A tryptophan on a β-strand is the landmark of this site on a DUF3887 domain-containing protein from Cyanophyceae, and helices bearing hydrophobic side chains supply much of the remaining surface. A script made changes to an 86-residue minibinder against it, each time working from the best design so far, the baseline. Every structure and every shift in binding described here came from computation, not experiment.

Target sequence: MKSTPSNQPEQSVQKTFTNLINALEQNNYTNFISQGNPAFKEGLTKQIFTHVSEQLAPRLKKGYSSVFLTKLNQQGYQVYLWKLSFKDGSDDIVARLSLKDAKVAGFWLN

Starting binder: MSESEFQELDWKVKYKTKKGKEVEEKGGFIIPYISEEEAKRMARRIARSYLRELKKFTDEDIEVTVEYEINGKKRVVKLKTEDLNQ

Folding the sequences together gives this model.
Amino acid sequence: MKSTPSNQPEQSVQKTFTNLINALEQNNYTNFISQGNPAFKEGLTKQIFTHVSEQLAPRLKKGYSSVFLTKLNQQGYQVYLWKLSFKDGSDDIVARLSLKDAKVAGFWLN
Amino acid sequence: MSESEFQELDWKVKYKTKKGKEVEEKGGFIIPYISEEEAKRMARRIARSYLRELKKFTDEDIEVTVEYEINGKKRVVKLKTEDLNQ
């Protein structure tokens, strides 16, 4: 191998990921669902979003970094994974973003 | 994140096209711990969103099935066009 594939997502995907994380940090429901498909927008209520945001935002505000891990193609979905590391010393987590037709189908943190 | 703070909701949405082909779409998101009744209401909202989108392209009666897993239990919700009147 004379070169390796780039291990970075498309710029638009990275921006989508950053927007989702920033929306959680800032408790911004409207921005969080803005790029979602109908199920993503309707399934996640403001009350549920706010609860998640209130649990996670303190860790994000103390500082975090993200490292892109990989892209998977699954049944027409593009699935992207990042590692999140937190300056407060808590465990790393994996962010998983599922896209189809340029819309967010799912977003998980674990 | 500790397992007591959040859990994941995963779903599969199933419906048939007007040509009769079965379509399956997957999604999900992180959620706080919620009751089974709350999860059922969430699954119904998802089914309704697909029904509304599909009705933009056909006047035919449609059935949407949402399979979901919450608290280690697999559940199913089915909604039809007539259920949009609720």

In the starting model, the binder's second strand paired with the backbone of target Phe107, its first strand lay against the landmark, target Trp108, and its helix covered the target stretch from Pro38 to Gly43.

The first trial was Glu8Ile/Asp10Tyr/Lys26Trp/Pro32Asn. On the binder's first strand, Glu8 had formed a salt bridge with target Arg96, and Asp10 a hydrogen bond with target Trp108. On the second, Lys26 had made a backbone hydrogen bond to target Tyr77, while Pro32 rested on target Ile48 and His51. The variant ranked far worse and could not be placed reliably. Losing the acidic contacts may have contributed, but the changes could not be separated.

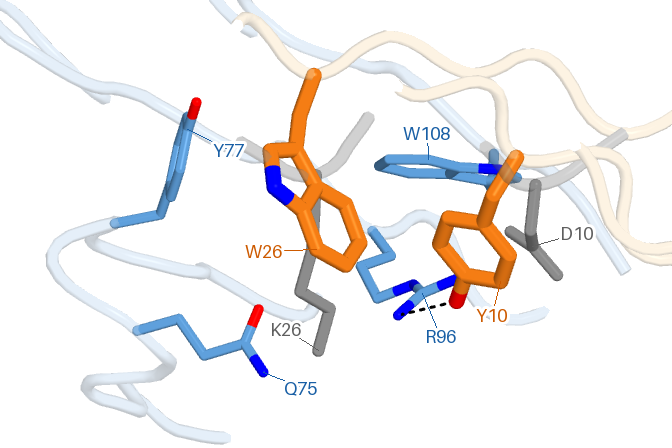
Lys26Trp and Asp10Tyr near target Gln75, Tyr77, Arg96 and Trp108, with old side chains gray, new ones orange and target residues blue. These views use one predicted model apiece and draw its polar contacts as dashes; some don't hold up in repeat predictions, and the text doesn't count them.

Glu8Val/Gly28Phe/Ile31Tyr/Arg45Asn again replaced the salt-bridging glutamate. Binder Gly28 had paired with target Phe107, Ile31 had touched target Ile48, and the helical Arg45 had hydrogen-bonded to the backbone of target Glu42 and Gly43. Computed binding went down sharply, leaving no trustworthy pose. A ring in place of glycine could have crowded the paired strands, among other possible causes.

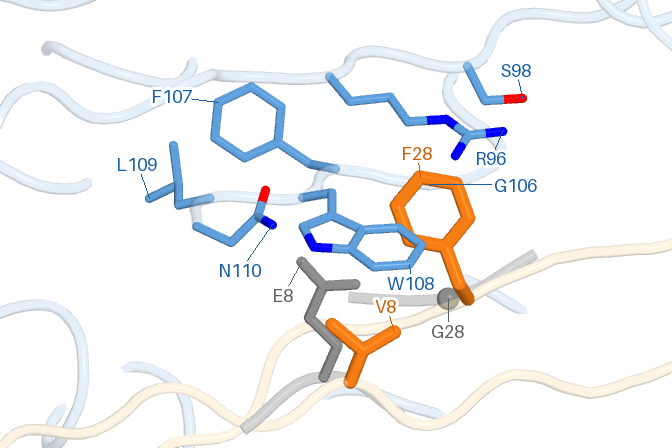
Gly28Phe and Glu8Val with target Arg96, Phe107, Trp108 and Asn110.

Phe29Val altered one second-strand residue, whose ring had lain against target Phe40, Gly43 and Leu44. By the score it was far superior, and it became the baseline. Valine sat among target Phe32, Phe40 and Leu44, and contacts appeared elsewhere: binder Trp11 with target Phe40, Ile30 with target Val52, and Met42 with target Leu44. Probably the smaller, β-branched side chain, well suited to a strand, let the surrounding surfaces settle closer.

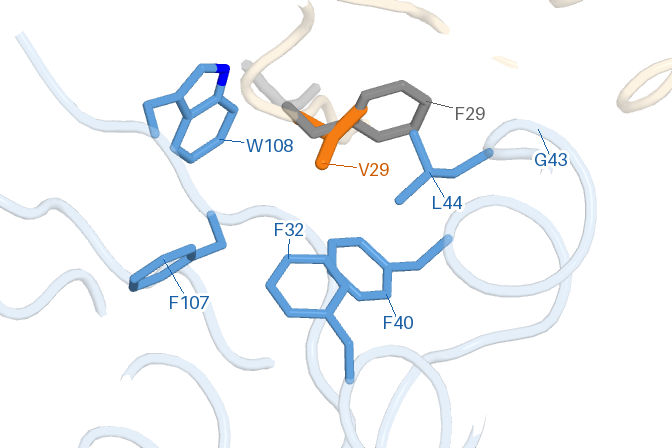
Phe29Val among target Phe32, Phe40, Gly43 and Leu44.

Next came Lys26Arg, where the lysine now hydrogen-bonded to target Gln75 and leaned on target Tyr77, besides making its backbone bond there. The ranking hardly moved, so lysine stayed. Arginine kept the contacts with the tyrosine but lacked the bond to the glutamine, suggesting that this bond mattered little.

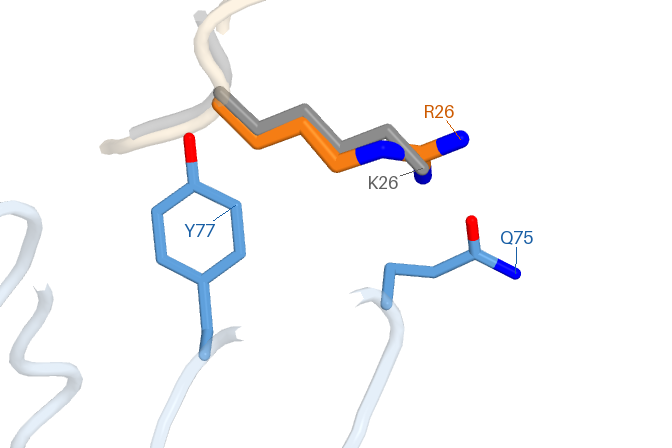
Lys26Arg beside target Gln75 and Tyr77.

Lys26Arg/Ser49Asn added a change in the binder helix, where serine had touched target Glu42. Computed binding was essentially level, and neither change was kept. Asparagine met the same glutamate, arginine this time bonded to target Gln75, and binder Met42 lost contact with target Leu44. Both positions seemed to tolerate these similar, polar replacements.

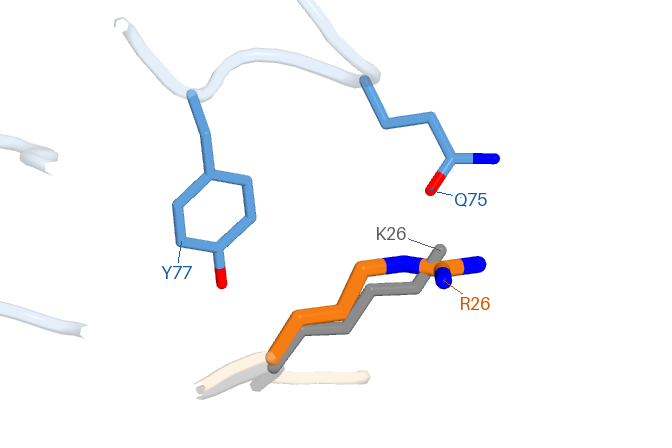
Lys26Arg, from Lys26Arg/Ser49Asn, with target Gln75 and Tyr77.

Glu5Val/Glu25Trp/Ile31Ala/Arg45Glu replaced two glutamates that only grazed target Gln55 and Tyr77, respectively, along with the isoleucine on target Ile48 and the arginine bonded to the backbone of target Gly43. This design was far inferior by the score, and its position on the target was uncertain. Glutamate cannot donate a hydrogen bond to a backbone carbonyl as arginine can, and alanine offers less hydrophobic surface, so either might have hurt.

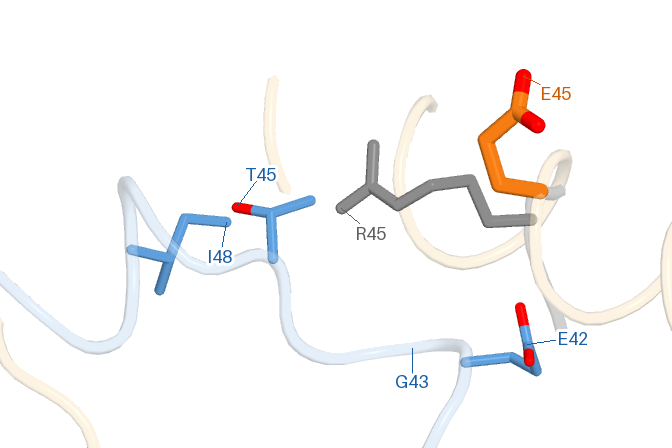
Arg45Glu laid onto the baseline pose, near target Glu42, Gly43, Thr45 and Ile48.

In Phe6Leu/Ser49Asn, the serine beside target Glu42 was changed together with a first-strand phenylalanine that lay on target Val52 and Gln55. The pair ranked better and was carried forward. Leucine kept those contacts and added target Leu56, while asparagine stayed against the glutamate. Binder Leu9 also gained a backbone hydrogen bond to target Trp108, and Ile46 reached target Glu42. Since Ser49Asn had appeared neutral earlier, a closer fit of leucine against the target helix was the likelier cause, though it was never tested alone.

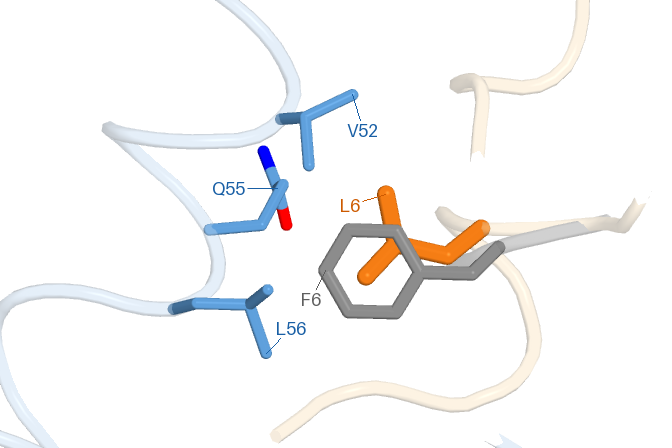
Phe6Leu against target Val52, Gln55 and Leu56.

Lys26Arg/Ile30Val combined the change beside target Tyr77 with a shortening of binder Ile30, which touched target Val52 and Leu109 and paired with target Phe107. The score did not distinguish it from the baseline, which stood. Valine preserved those contacts and also touched target Trp108, while arginine lay against target Gln75 without a hydrogen bond. Isoleucine's extra methyl group appeared dispensable.

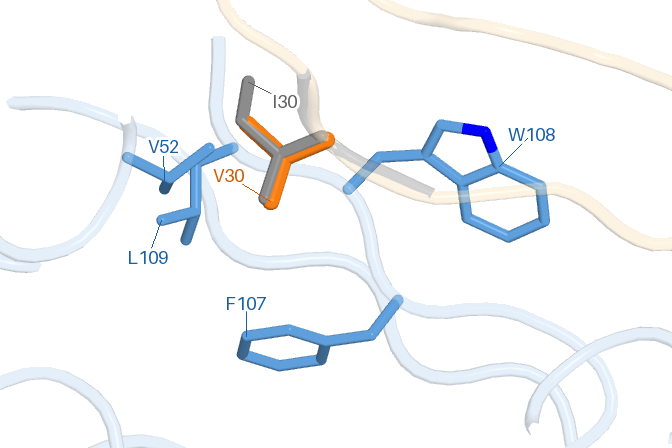
Ile30Val with target Val52, Phe107, Trp108 and Leu109.

The next trial, Glu25Asn/Arg45His, changed the glutamate that brushed target Tyr77 and the arginine bonded to the backbone of target Glu42. Computed binding went down steeply, and no dependable complex emerged. Histidine is shorter than arginine and mostly uncharged, so it may have failed to reach that backbone, although an effect of Glu25Asn could not be excluded.

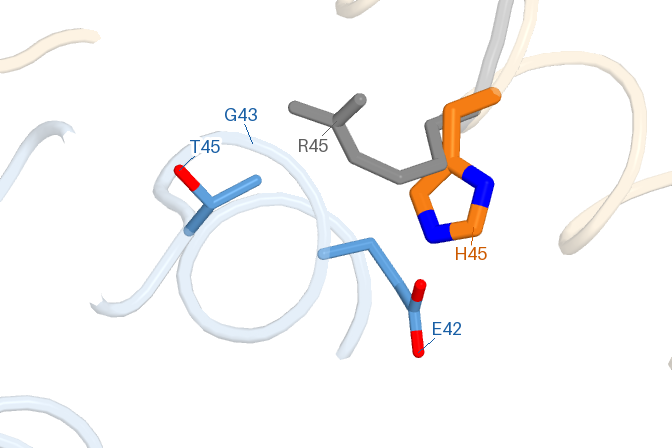
Arg45His superimposed on the baseline pose, with target Glu42, Gly43 and Thr45.

Val29Phe put the original ring back where valine sat among target Phe32, Phe40 and Leu44. It ranked far worse. The phenylalanine touched target Phe32, Leu44, Val52 and Phe107, but binder Ile30 lost its backbone bond to target Phe107, and binder Met42 came away from target Leu44 and Ile48. The ring apparently made its own contacts at the price of wedging the neighbouring surfaces apart.

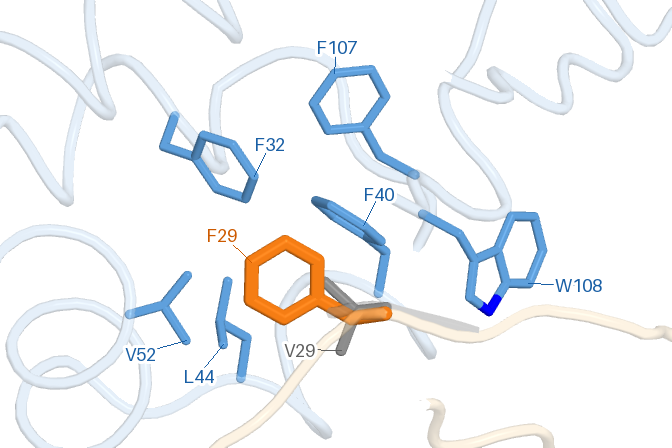
Val29Phe among target Phe32, Phe40, Leu44, Val52 and Phe107.

Lys26Gly/Tyr50Phe removed the side chain that met target Gln75 and Tyr77, and took the hydroxyl from a helical tyrosine lying on target Pro38 and Ala39. The result was much inferior by the score, with no credible pose. Glycine would give up packing and could loosen the strand, which would fit the tolerance for arginine, but the missing hydroxyl might also have counted.

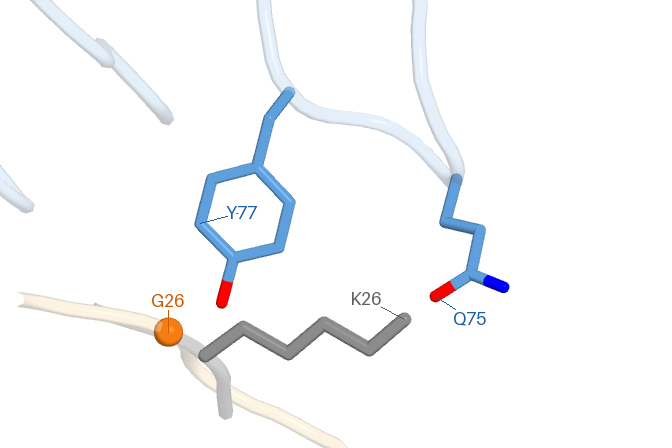
Lys26Gly next to target Gln75 and Tyr77.

Leu6Tyr/Val23Ile/Glu25Tyr/Asn49Ser followed. Binder Leu6 had covered target Val52, Gln55 and Leu56, and Asn49 had touched target Glu42; Val23 had no steady partner, and Glu25 only skimmed target Tyr77. Computed binding went far down, and the model gave no reliable contacts. Tyrosine may have been too bulky for the leucine's place, although phenylalanine had been accommodated there, so the cause remained open.

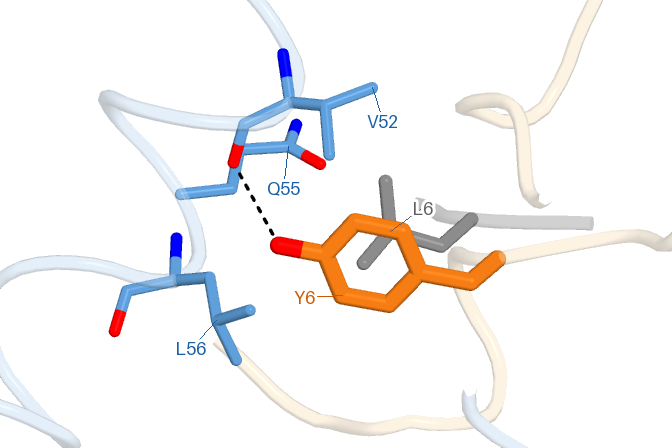
Leu6Tyr beside target Val52, Gln55 and Leu56.

Glu5Lys/Leu9Ala/Glu25Lys/Lys26Arg reversed two charges at the fringe, near target Gln55 and Tyr77, trimmed the leucine whose backbone bonded to target Trp108, and repeated the arginine substitution. It ranked much worse and had no well-defined pose. Alanine retains the backbone groups and arginine had been tolerated, so the contacts did not explain this; altered charge or a less stable binder sheet might.

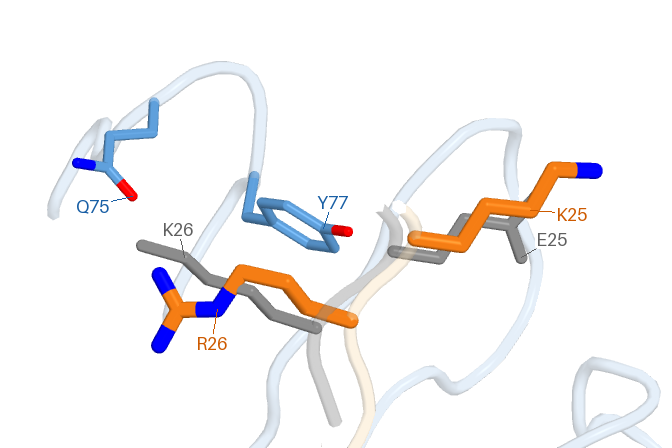
Lys26Arg and Glu25Lys laid onto the baseline pose, by target Gln75 and Tyr77.

Met1Asn/Glu3Leu/Ile30Val/Ile62Pro mostly concerned loops. Binder Met1 had scarcely reached target Gln55, Glu3 and Ile62 had no lasting contacts, and Ile30 lay on target Val52 and Leu109. Computed binding went up, and all four changes entered the baseline. Leu3 now rested against target Ile93 and Asn110, Val30 maintained the packing and strand pairing, and Asn1 and Pro62 had no steady partners. A new hydrophobic contact at the rim was the simplest interpretation, though Glu3Leu was not isolated.

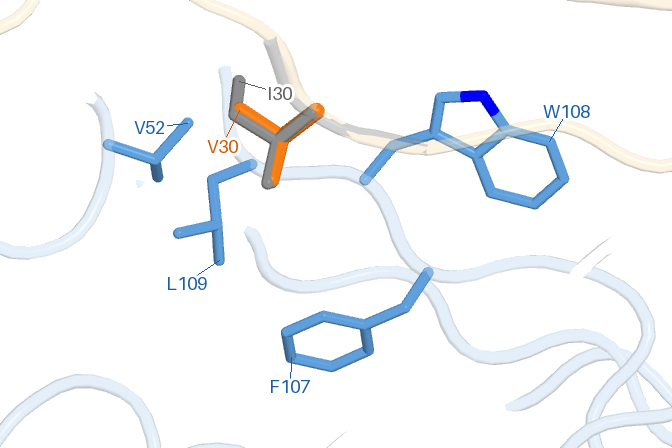
Ile30Val alongside target Val52, Phe107, Trp108 and Leu109.

Lys26Asn/Met42Tyr/Arg45His/Asn49Asp changed the lysine at target Gln75 and Tyr77 and three residues of the binder helix. Met42 had touched target Gly43, Leu44 and Ile48, Arg45 had bonded to the target backbone, and Asn49 lay on target Glu42. By the score this was far inferior, and the complex could not be modelled with confidence. Aspartate beside a glutamate might have been repulsive, compounding the loss of the arginine.

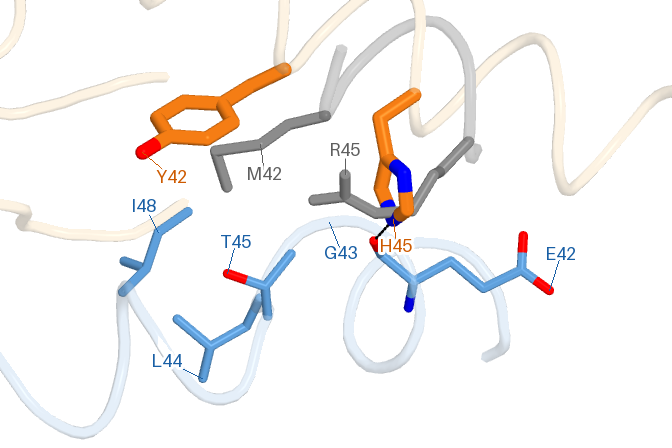
Met42Tyr and Arg45His with target Glu42, Gly43, Leu44 and Ile48.

In Val13Ala/Arg45His/Ile46Met/Tyr50Asn, the same arginine was replaced along with three binder residues near target Ala39. Val13 had only brushed it, whereas Ile46 covered it together with target Glu42 and Gly43, and Tyr50 together with target Pro38. The design ranked far worse, without a convincing placement. The helix may have lost its fit over these largely small target residues, but no single change could be blamed.

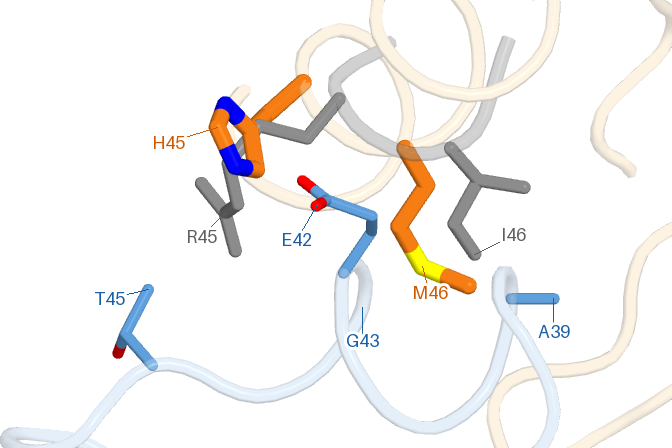
Ile46Met and Arg45His overlaid on the baseline pose, near target Ala39, Glu42, Gly43 and Thr45.

Leu6Ile/Glu24Ile/Glu25Arg/Pro32Ala involved the leucine on target Val52, Gln55 and Leu56, the proline on target Ile48 and His51, and two glutamates at the margin of target Tyr77. Computed binding went down a long way, and the pose became uncertain. Binder Leu6 and Pro32 faced the same target helix, so reshaping both may have spoiled the packing along it.

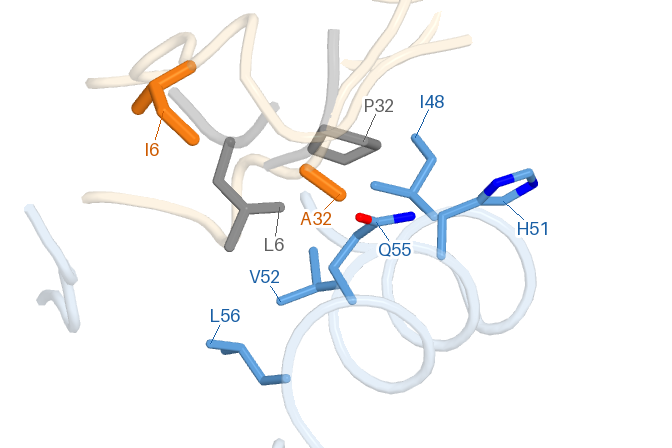
Leu6Ile and Pro32Ala placed on the baseline pose, along target Ile48, His51, Val52, Gln55 and Leu56.

Leu3Ser/Asp10Arg/Lys26Arg/Val30Ile replaced the leucine on target Ile93 and Asn110, the aspartate bonded to target Trp108, the lysine at target Gln75 and Tyr77, and the valine on target Val52 and Leu109. It ranked worse. Ser3 made no steady contact, and Arg10 lay on the tryptophan with its positive charge close to target Arg96. Binder Arg26 kept the lysine's contacts, while Ile30 retained only its backbone pairing. Those last two residues had been tolerated before, so lost rim packing and charge repulsion were the likelier causes.

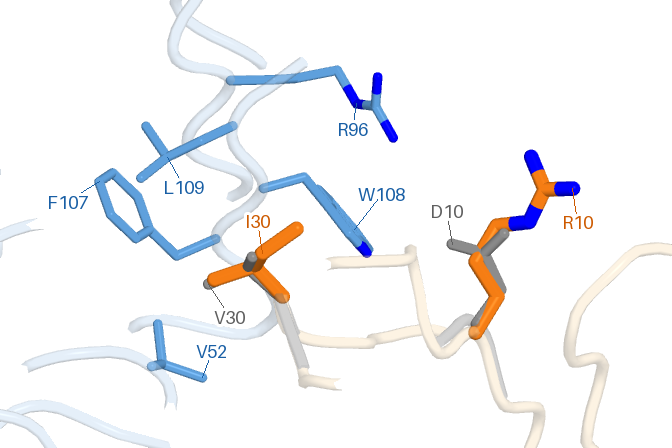
Val30Ile and Asp10Arg with target Val52, Arg96, Phe107, Trp108 and Leu109.

The best design overall came from the Met1Asn/Glu3Leu/Ile30Val/Ile62Pro trial and also carried Phe29Val and Phe6Leu/Ser49Asn. It ranked far better than the start, with a confidently predicted interface.

Final binder: NSLSELQELDWKVKYKTKKGKEVEEKGGVVIPYISEEEAKRMARRIARNYLRELKKFTDEDPEVTVEYEINGKKRVVKLKTEDLNQ

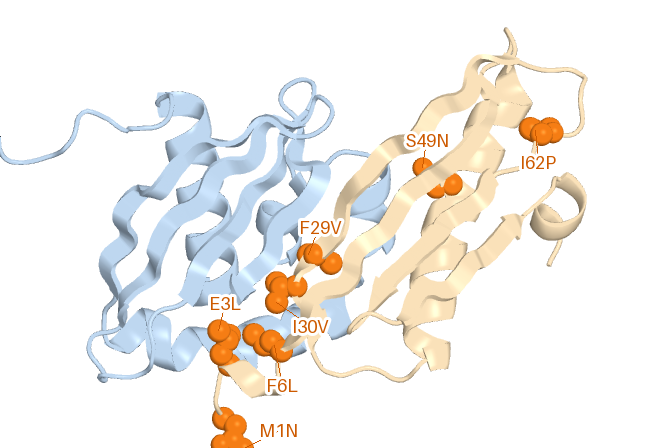
The final complex, with the target pale blue, the binder pale orange and side chains that differ from the start as orange spheres.

The predictions favored a binder strand paired with target Ala105 and Phe107, using glycine at binder position 28 and valine or isoleucine at 30. Between them lay the clearest preference, valine over phenylalanine at 29, facing target Phe32, Phe40 and Leu44. Less directly, they favored leucine at 6 against target Val52 and Leu56, leucine at 3 against target Ile93, and lysine or arginine at 26 beside target Tyr77. The best models also kept binder Glu8 and Asp10 near target Arg96 and Trp108, Ile31 and Pro32 on target Ile48, and a helix with Met42, Ile46 and Tyr50 providing packing and Arg45 reaching the backbone of target Glu42 and Gly43.

Above all, the predictions argued against a bulky ring at binder position 29. On the weaker evidence of combined changes, they also discouraged a positive charge near target Arg96 and the replacement of binder Arg45 or Glu25, although the slight contact made by Glu25 offered no explanation.